Our target was the glycine cleavage system protein H from Victivallis vadensis, or possibly one domain of it. H proteins carry a lipoyl group that shuttles intermediates between the enzymes that break down glycine. Everything I'll describe, structures and changes in binding alike, was computed rather than measured.

Target sequence: MKLYCKEHLWLERRGNDWLLGLTDYAIAMLGEIIWLEFSNSLDCEQGTAIVTLESSKIAWEIVSPVTAEVIEWNPRLQDDPGLLNRSPEQQGWFCRLRNVQPDPSVWMPCEAYLNYTEGL

The site centered on a strand running from Ile58 to Val63, where Trp60 offered a broad aromatic surface and Glu61 a negative charge. Beside it lay a helix with Tyr25, Ala26, Met29 and Leu30. Loops framed the site, contributing Lys6 and Glu7, Gln46 to Thr48, Ser56 and Lys57, and Leu120.

The binder was a 66-residue miniprotein that met this site with two helices.

Starting design: MFDRRREERRRRIREFFNQERRQARQRYKEYLAQNPNLSGEEKSAAYRRAWARLYALNAEEERALQ

Predicted starting complex, target first:
């Protein structure tokens, strides 16, 4: 199951955990990723920065859409920021989260998200 | 054969919009700093507005690079 929010992040269920990452739409807006840094915290709080990145166009902070426990930060993305451009919605995940309860008023399926981005 | 004047114009356009994007990001961060008691939803709305500004600047840049 994969869900999307208006902040251009996705959640994908992995057993009792969820992967969190950036959508294709968001990476197209940011451009080529040159560098990124995770917060590397053991948890994240909704509204706080979890990833700082620099692209050819801008430095940007990705803010967590949820409050959750962070089980793992993606070491492959840490070593290869361009993976975010090549595979944002598969291999380019940021972190694996536990204790996430996606609010259905916030999180939407893929087709609803695509409709949302078409209106932007 | 590359046209150096055309490439220098395009470089200046990109740098102008890079600066505009930096300013937009700074305004967003200042808004959050000046409003520390925002609810989670109010913070999310501000963040979405910052994304919308980024999108608008990118579109403007693309037109200028034509």
């Amino acid at each position: 199951m994969k869900l999307y929010c208006k902040e251009h992040l996705w959640l994908e269920r992995r057993g009792n955990d969820w992967l969190l990452g950036l959508t294709d739409y968001a990476i197209a807006m940011l451009g080529e990723i040159i560098w990124l840094e995770f917060s590397n915290s053991l948890d994240c709080e909704q509204g706080t920065a979890i990833v700082t990145l620099e692209s050819s166009k801008i430095a940007w902070e990705i803010v967590s859409p949820v409050t959750a426990e962070v089980i793992e930060w993606n070491p492959r993305l840490q070593d290869d920021p361009g993976l975010l451009n090549r595979s944002p919605e598969q291999q380019g995940w940021f972190c694996r989260l536990r204790n996430v309860q996606p609010d259905p008023s916030v999180w939407m399926p893929c087709e609803a998200y695509l409709n949302y981005t078409e209106g932007l | 054969m590359f046209d150096r004047r055309r490439e220098e114009r395009r470089r200046r356009i990109r740098e102008f919009f890079n600066q505009e994007r930096r300013q937009a990001r700074q305004r967003y961060k200042e808004y959050l700093a000046q409003n520390p008691n925002l609810s989670g939803e109010e913070k999310s709305a501000a963040y979405r507005r910052a994304w919308a500004r980024l999108y608008a600047l990118n579109a403007e840049e693309e037109r200028a690079l034509q």

On the binder's helix 1, Arg21 reached Lys57 and Ile58, while Arg25 and Lys29 paired with Glu61. On helix 2, Tyr47 and Arg48 worked around Glu7, Trp51 and Leu54 covered the greasy center, Tyr55 sat near Leu120, and Asn58 bonded to the backbone of Met29. Each variant was built on the best design so far, and its changes were kept only if it was predicted to bind better.

## Variant 1: positions 29, 48 and 51

Following Lys29Arg/Arg48Glu/Trp51Ile, the complex with the target was predicted to be far less stable. The model no longer gave a placement we could trust. Before, Lys29 paired with the target's Glu61, Arg48 with its Glu7, and Trp51 covered His8, Ala26, Met29, Leu30 and Trp60. Arg48Glu probably set two negative charges against each other, but the three changes can't be separated.

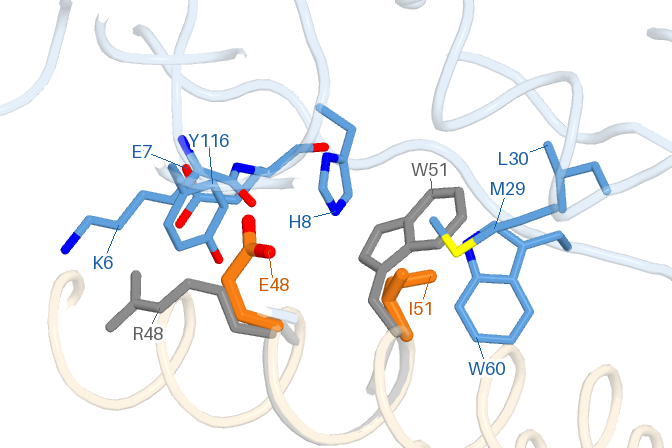
Arg48Glu and Trp51Ile laid onto the earlier design's pose, with old side chains gray, new ones orange and target residues, including Glu7, Met29 and Trp60, blue. The close-ups each come from a single predicted structure, whose polar contacts are dashed; only those that persist from model to model count as bonds in the text.

## Variant 2: position 21

One would expect the Arg21Glu variant, compared with the best design so far, to bind the target much more weakly. Arg21, on helix 1, had hydrogen-bonded to the backbone of the target's Lys57 and rested against Lys57 and Ile58. With glutamate there, no reliable pose came back. Opposite charges should attract, so charge alone doesn't explain this; the lost arginine contacts may matter more.

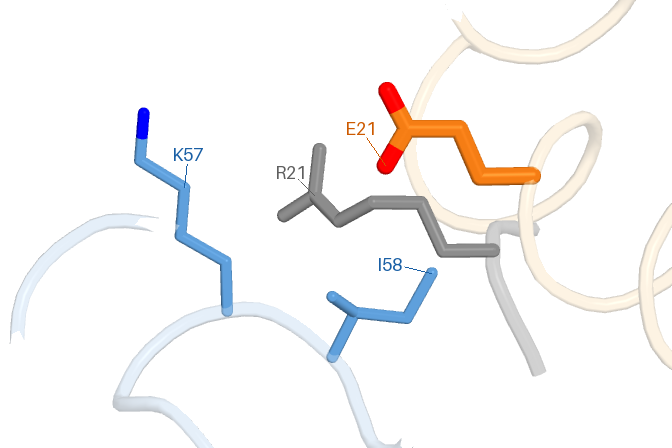
Arg21Glu beside the target's Lys57 and Ile58.

## Variant 3: position 54

The predicted effect of Leu54Val on binding was strongly detrimental. Leu54 sat mid-helix 2, against the target's Ile58 and Trp60. Valine is just as greasy but smaller, so it probably filled that space less well. The modelled complex lost its dependable arrangement over this one trimmed side chain.

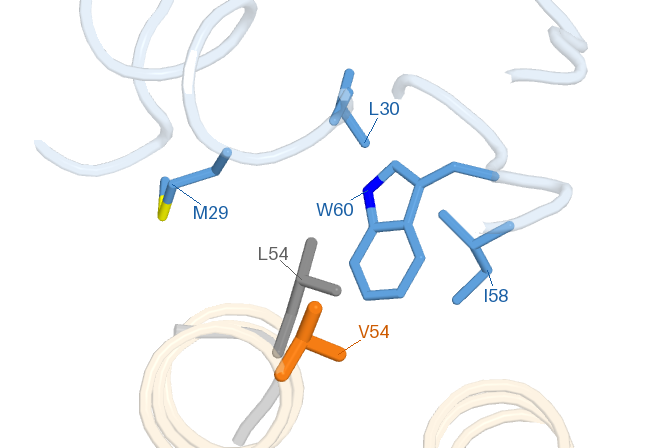
Leu54Val laid onto the earlier design's pose, near the target's Met29, Leu30, Ile58 and Trp60.

## Variant 4: positions 18, 51 and 55

Binding was evaluated computationally for Asn18Asp/Trp51Ile/Tyr55Gln, which hurt it badly. Asn18 had touched Lys57, Trp51 had covered the center, and Tyr55 had lain against Tyr25, Met29 and Leu120 of the target. No trustworthy pose remained. Two aromatic side chains were lost at once, which likely cost greasy contact, though we can't say which change did the most harm.

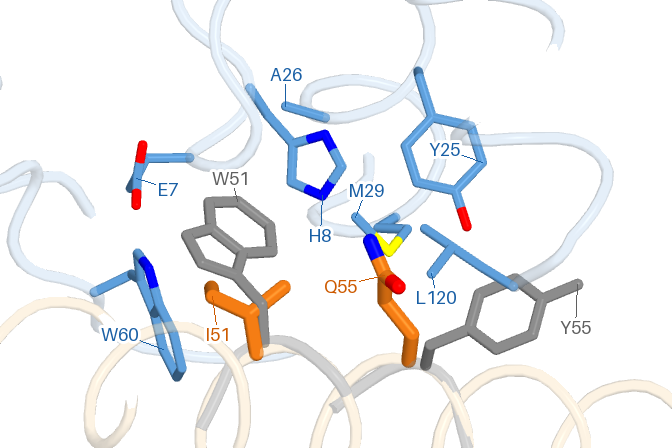
Trp51Ile and Tyr55Gln laid onto the earlier design's pose, near the target's Tyr25, Met29, Trp60 and Leu120.

## Variant 5: positions 29, 47 and 61

Following Lys29Asn/Tyr47Arg/Glu61Arg, the complex was predicted to be far less stable. Lys29 had paired with the target's Glu61. Tyr47 had leaned on Glu7 and Val63 and bonded to the backbone of Glu61 and Val63. The binder's own Glu61 had made only marginal contact with Lys57. The pose became unreliable. Asparagine, being neutral, could no longer pair with the target's Glu61, but that is only one candidate among three changes.

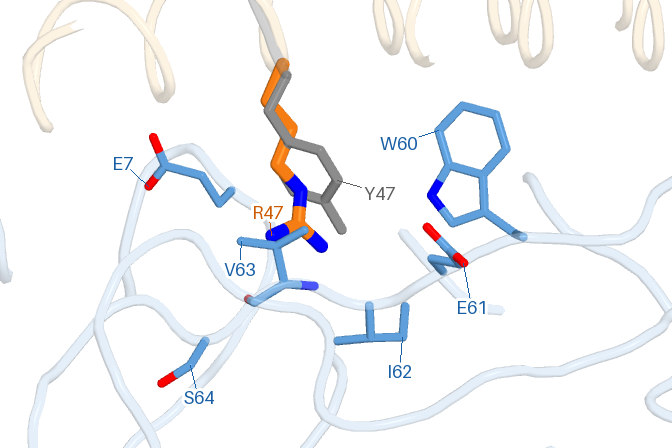
Tyr47Arg laid onto the earlier design's pose, near the target's Glu7, Trp60, Glu61 and Val63.

## Variant 6: position 48

One would expect the Arg48Gln variant, compared with the best design so far, to bind the target more weakly. This time the pose held, so we could see what changed. Arg48 had touched Lys6 and Glu7 and formed a salt bridge with Glu7; Gln48 touched only Lys6. Ser44 picked up a hydrogen bond to Glu7, but Arg25 lost its salt bridge with Glu61. Glutamine has no charge to offer Glu7, which probably explains part of the loss.

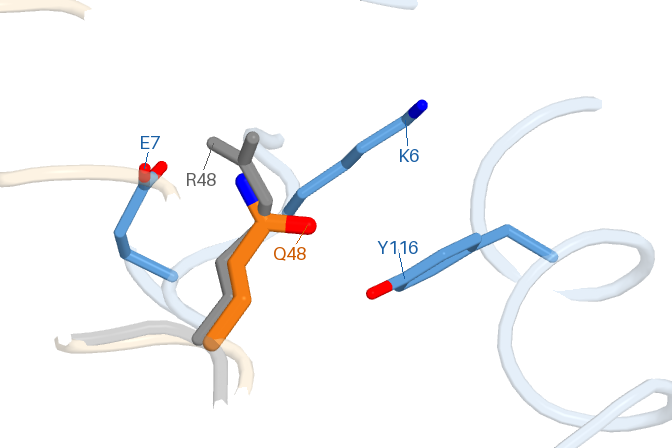
Arg48Gln near the target's Lys6, Glu7 and Tyr116.

## Variant 7: positions 25, 34 and 51

The predicted effect of Arg25Lys/Gln34Arg/Trp51Ser on binding was strongly detrimental. Arg25 had bonded to the backbone of the target's Ala59 and paired with Glu61, Gln34 had no steady contact, and Trp51 had covered the center. The model lost confidence in the pose. Serine is small and polar, so it likely left much of Trp51's greasy surface unfilled, but the changes came as a set.

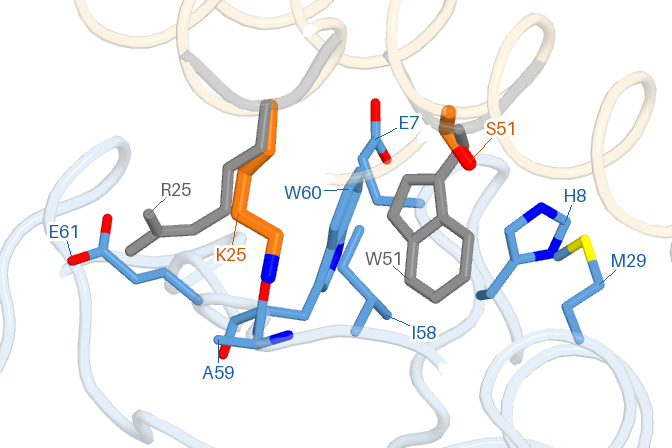
Arg25Lys and Trp51Ser laid onto the earlier design's pose, near the target's Met29, Ala59, Trp60 and Glu61.

## Variant 8: position 58

Binding was evaluated computationally for Asn58Pro, which hurt it badly. Asn58, toward the end of helix 2, had used its side chain to hydrogen-bond to the backbone of the target's Met29. Proline's side chain cannot make such a bond, and proline also tends to disturb helices, so either effect could explain why no secure pose emerged.

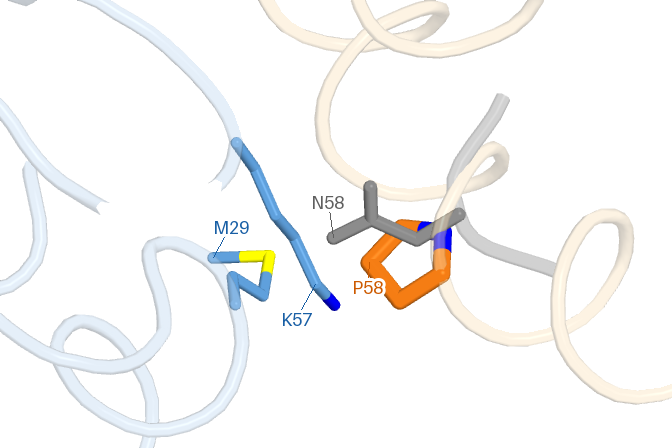
Asn58Pro laid onto the earlier design's pose, near the target's Met29 and Lys57.

## Variant 9: position 54

Following Leu54Trp, the complex was predicted to be far less stable. We were back at the spot facing Ile58 and Trp60, now with a much larger side chain. Again the pose could not be relied on. Since smaller valine had also failed here, the space probably suits something close to leucine's size.

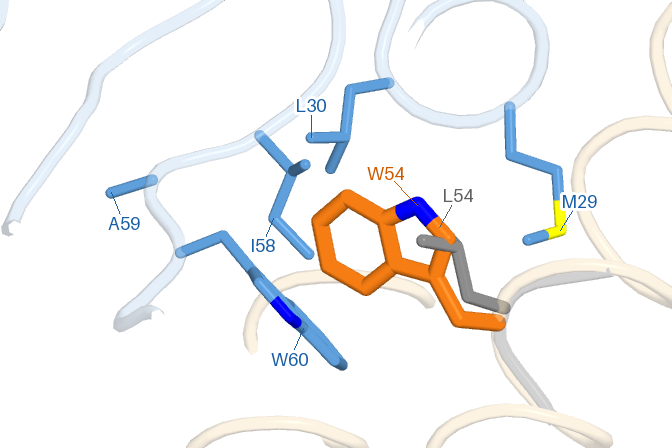
Leu54Trp laid onto the earlier design's pose, near the target's Met29, Ile58 and Trp60.

## Variant 10: position 55

One would expect the Tyr55Lys variant, compared with the best design so far, to bind the target more tightly. Lys55 kept all of tyrosine's contacts, with Tyr25, Met29 and Leu120, and added a hydrogen bond to the backbone of Leu120. Lysine's long chain with a polar tip probably allowed both. Nearby, Tyr47 now touched Trp60 and Leu54 touched Met29. Lys55 was carried forward.

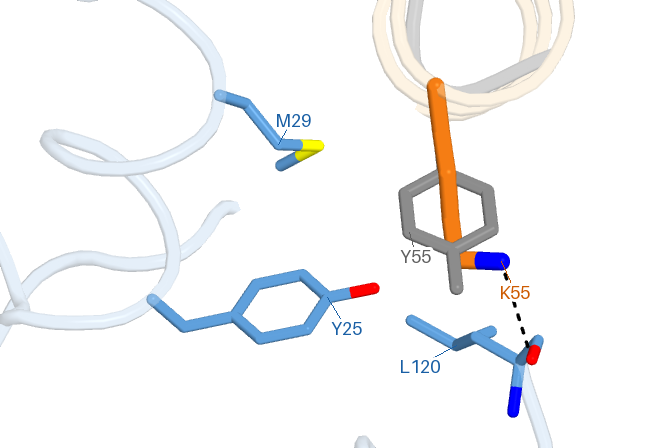
Tyr55Lys near the target's Tyr25, Met29 and Leu120.

## Variant 11: position 21

The predicted effect of Arg21Lys on binding was strongly detrimental. Lys21 still touched Ile58, but the hydrogen bond to Lys57's backbone was gone, as were Arg25's contact with Ile58 and Tyr47's with Trp60. Lysine also sat close to the like-charged Lys57. Arginine is positive too, so the lost bond is the likelier reason.

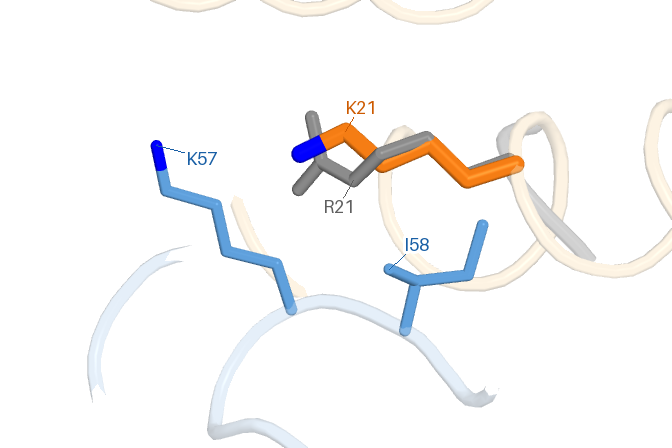
Arg21Lys near the target's Lys57 and Ile58.

## Variant 12: position 44

Binding was evaluated computationally for Ser44Leu, which helped it. Ser44, near the start of helix 2, had made only fleeting contact with Glu7. Leu44 lay against Glu7, Gln46, Gly47 and Pro65, probably because its larger, greasier side chain could cover more of that loop. Lys43 also touched Gly47, and Glu41's backbone bonded to Gln46. A few contacts elsewhere, such as Tyr47 with Trp60, dropped out. Leu44 joined Lys55 in the best design so far.

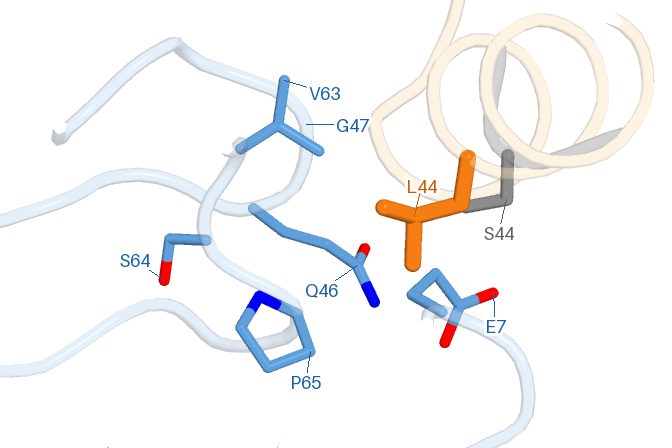
Ser44Leu near the target's Glu7, Gln46, Gly47 and Pro65.

## Variant 13: positions 18, 21 and 43

Following Asn18Gln/Arg21Tyr/Lys43Tyr, the complex was predicted to be far less stable. The local contacts looked respectable: Gln18 bonded to Ser56's backbone, Tyr21 still touched Lys57 and Ile58, and Tyr43 reached Gly47 and Val63. Yet Arg25's salt bridge with Glu61 disappeared, as did Glu41's bond to Gln46. Those losses may contribute, but the contacts don't fully explain so large a drop.

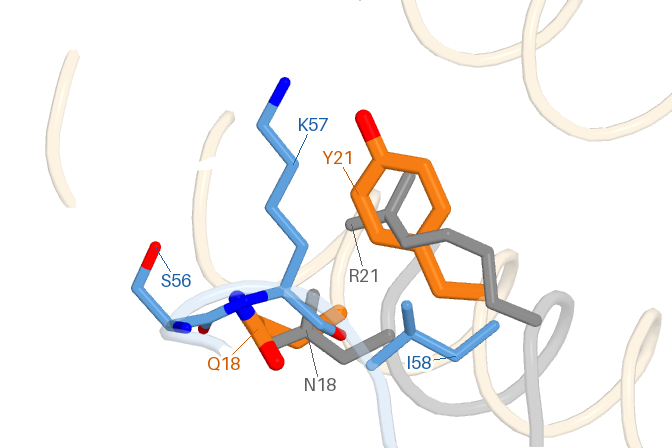
Asn18Gln and Arg21Tyr near the target's Ser56, Lys57 and Ile58.

## Variant 14: positions 21, 43 and 58

One would expect the Arg21Val/Lys43Ala/Asn58Gln variant, compared with the best design so far, to bind the target much more weakly. Arg21 had rested on Lys57 and Ile58, Lys43 on Gly47, and Asn58 had bonded to Met29's backbone. No convincing pose survived. Valine and alanine are shorter and uncharged, so they probably gave up reach, but blame can't be divided among the three.

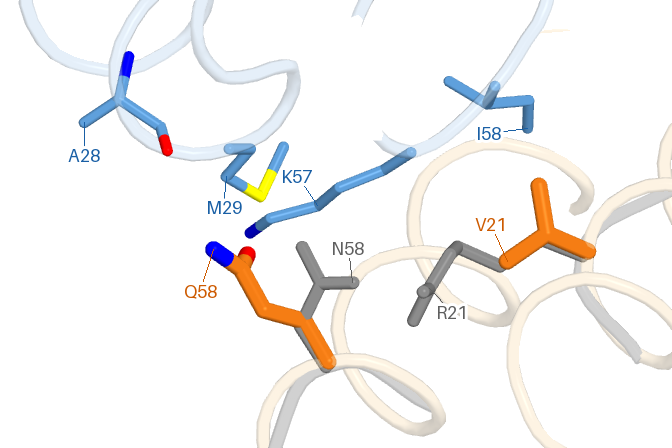
Arg21Val and Asn58Gln laid onto the earlier design's pose, near the target's Met29, Lys57 and Ile58.

## Variant 15: position 51

The predicted effect of Trp51Lys on binding was detrimental. Here Trp51 was changed alone, and the binder settled in a different pose, with Lys51 against the target's Trp35 and bonded to Leu36's backbone. Charged lysine was probably a poor substitute for a broad aromatic ring among Ala26, Met29, Leu30 and Trp60.

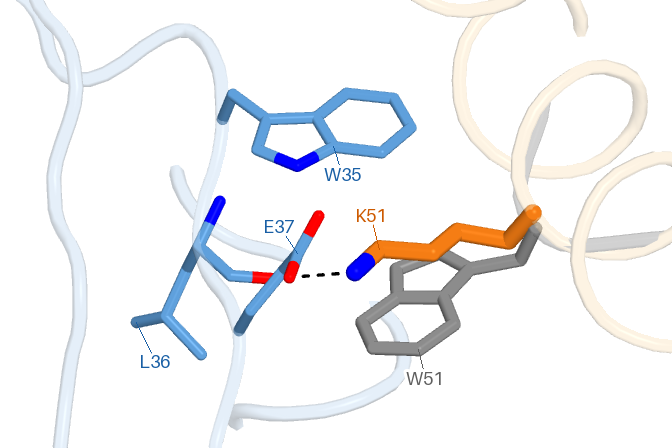
Trp51Lys, with the old binder laid onto the new pose, near the target's Trp35, Leu36 and Glu37.

## Variant 16: position 43

Binding was evaluated computationally for Lys43Arg, which neither helped nor hurt it appreciably. Both side chains rested on Gly47, and both are long and positively charged, which likely explains the tie. Lys43 stayed for the moment.

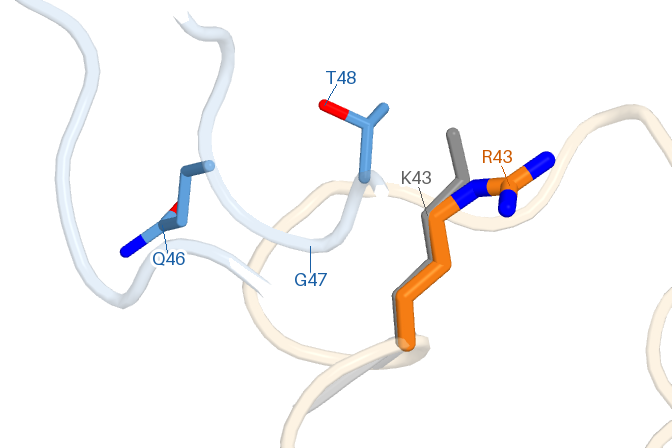
Lys43Arg near the target's Gln46, Gly47 and Thr48.

## Variant 17: positions 25, 43 and 56

Following Arg25Tyr/Lys43Arg/Ala56Val, the complex was predicted to be more stable. Tyr25 gave up arginine's salt bridge with Glu61 and its bond to Ala59's backbone, but lay against Ala59, Trp60 and Glu61. Arg43 now bonded to Gly47's backbone, while Val56, like Ala56, had no steady contact with the target. Lys43Arg had been neutral alone, so tyrosine's aromatic contact with Trp60 is a plausible source of the gain, though not an isolated one. All three changes were carried forward.

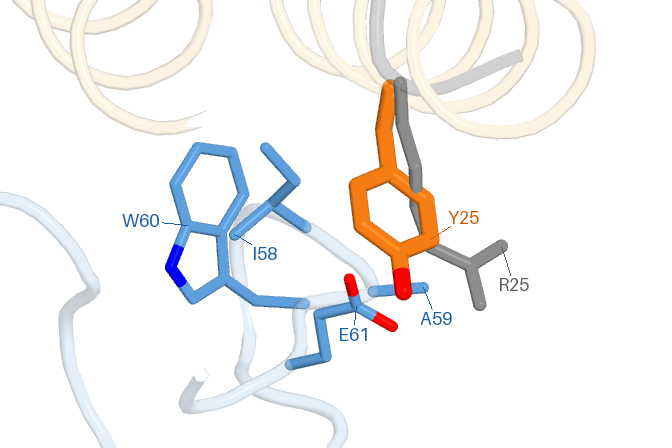
Arg25Tyr near the target's Ile58, Ala59, Trp60 and Glu61.

## Variant 18: position 55

One would expect the Lys55Arg variant, compared with the best design so far, to bind the target about as tightly. Arg55 kept the contacts with Met29 and Leu120 but lost the hydrogen bond to Leu120's backbone, while Trp51 gained one to Glu7's backbone. That exchange may have balanced out. Lys55 stayed.

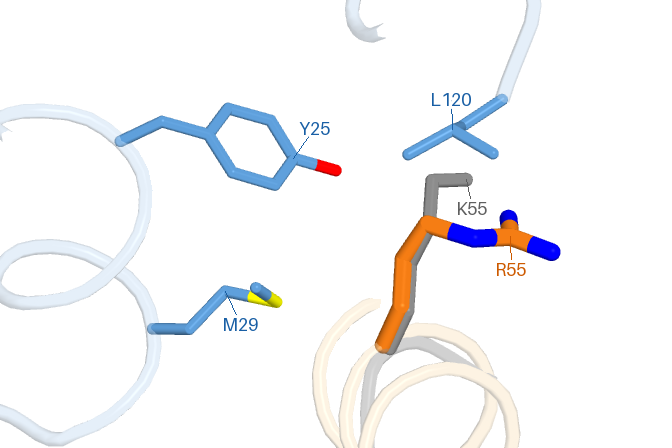
Lys55Arg near the target's Tyr25, Met29 and Leu120.

## The overall best

The best design overall was therefore the one from variant 17, carrying Arg25Tyr, Lys43Arg, Ser44Leu, Tyr55Lys and Ala56Val. It was predicted to bind far better than the starting design.

Final design: MFDRRREERRRRIREFFNQERRQAYQRYKEYLAQNPNLSGEERLAAYRRAWARLKVLNAEEERALQ

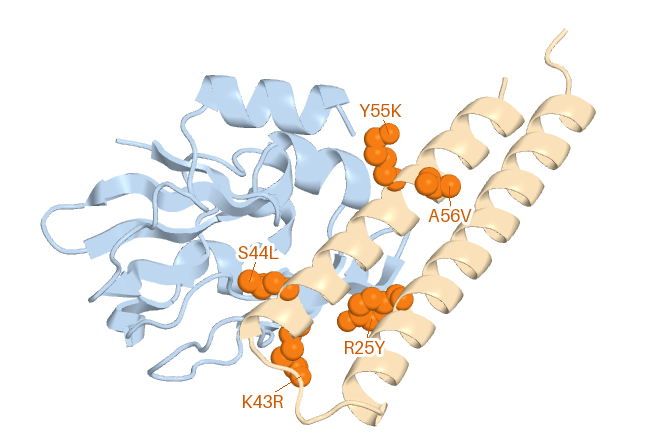
The whole final complex, with the target pale blue, the binder pale orange, and side chains that differ from the start as orange spheres.

## What this target wants from a binder

The predictions favor a greasy center on helix 2. Position 51 wants tryptophan against Trp60 and the Met29 helix; every replacement did worse, though only lysine was tried alone. Position 54 wants leucine, since both valine and tryptophan failed.

Around that center, the predictions favor specific polar contacts. Position 21 wants arginine beside Lys57 and Ile58, and even lysine was no substitute. Position 48 wants a positive charge facing Glu7. Position 58 favors asparagine, bonded to Met29's backbone; proline failed alone, glutamine only in company. Position 55 suits a long, positively charged side chain near Leu120, lysine or arginine alike.

At the edge, position 44 rewards a greasy side chain over the Gln46 and Gly47 loop, and position 43 accepts lysine or arginine. Tyrosine at 25 looks promising against Trp60, but its share of the gain is unproven. Positions 18, 29 and 47 were changed only in groups, so their contacts with Lys57, Glu61 and the Glu7 to Val63 area are best left alone until tested singly. What to avoid, on these predictions, is shrinking or charging the center, resizing Leu54, or giving up the charge that faces Glu7.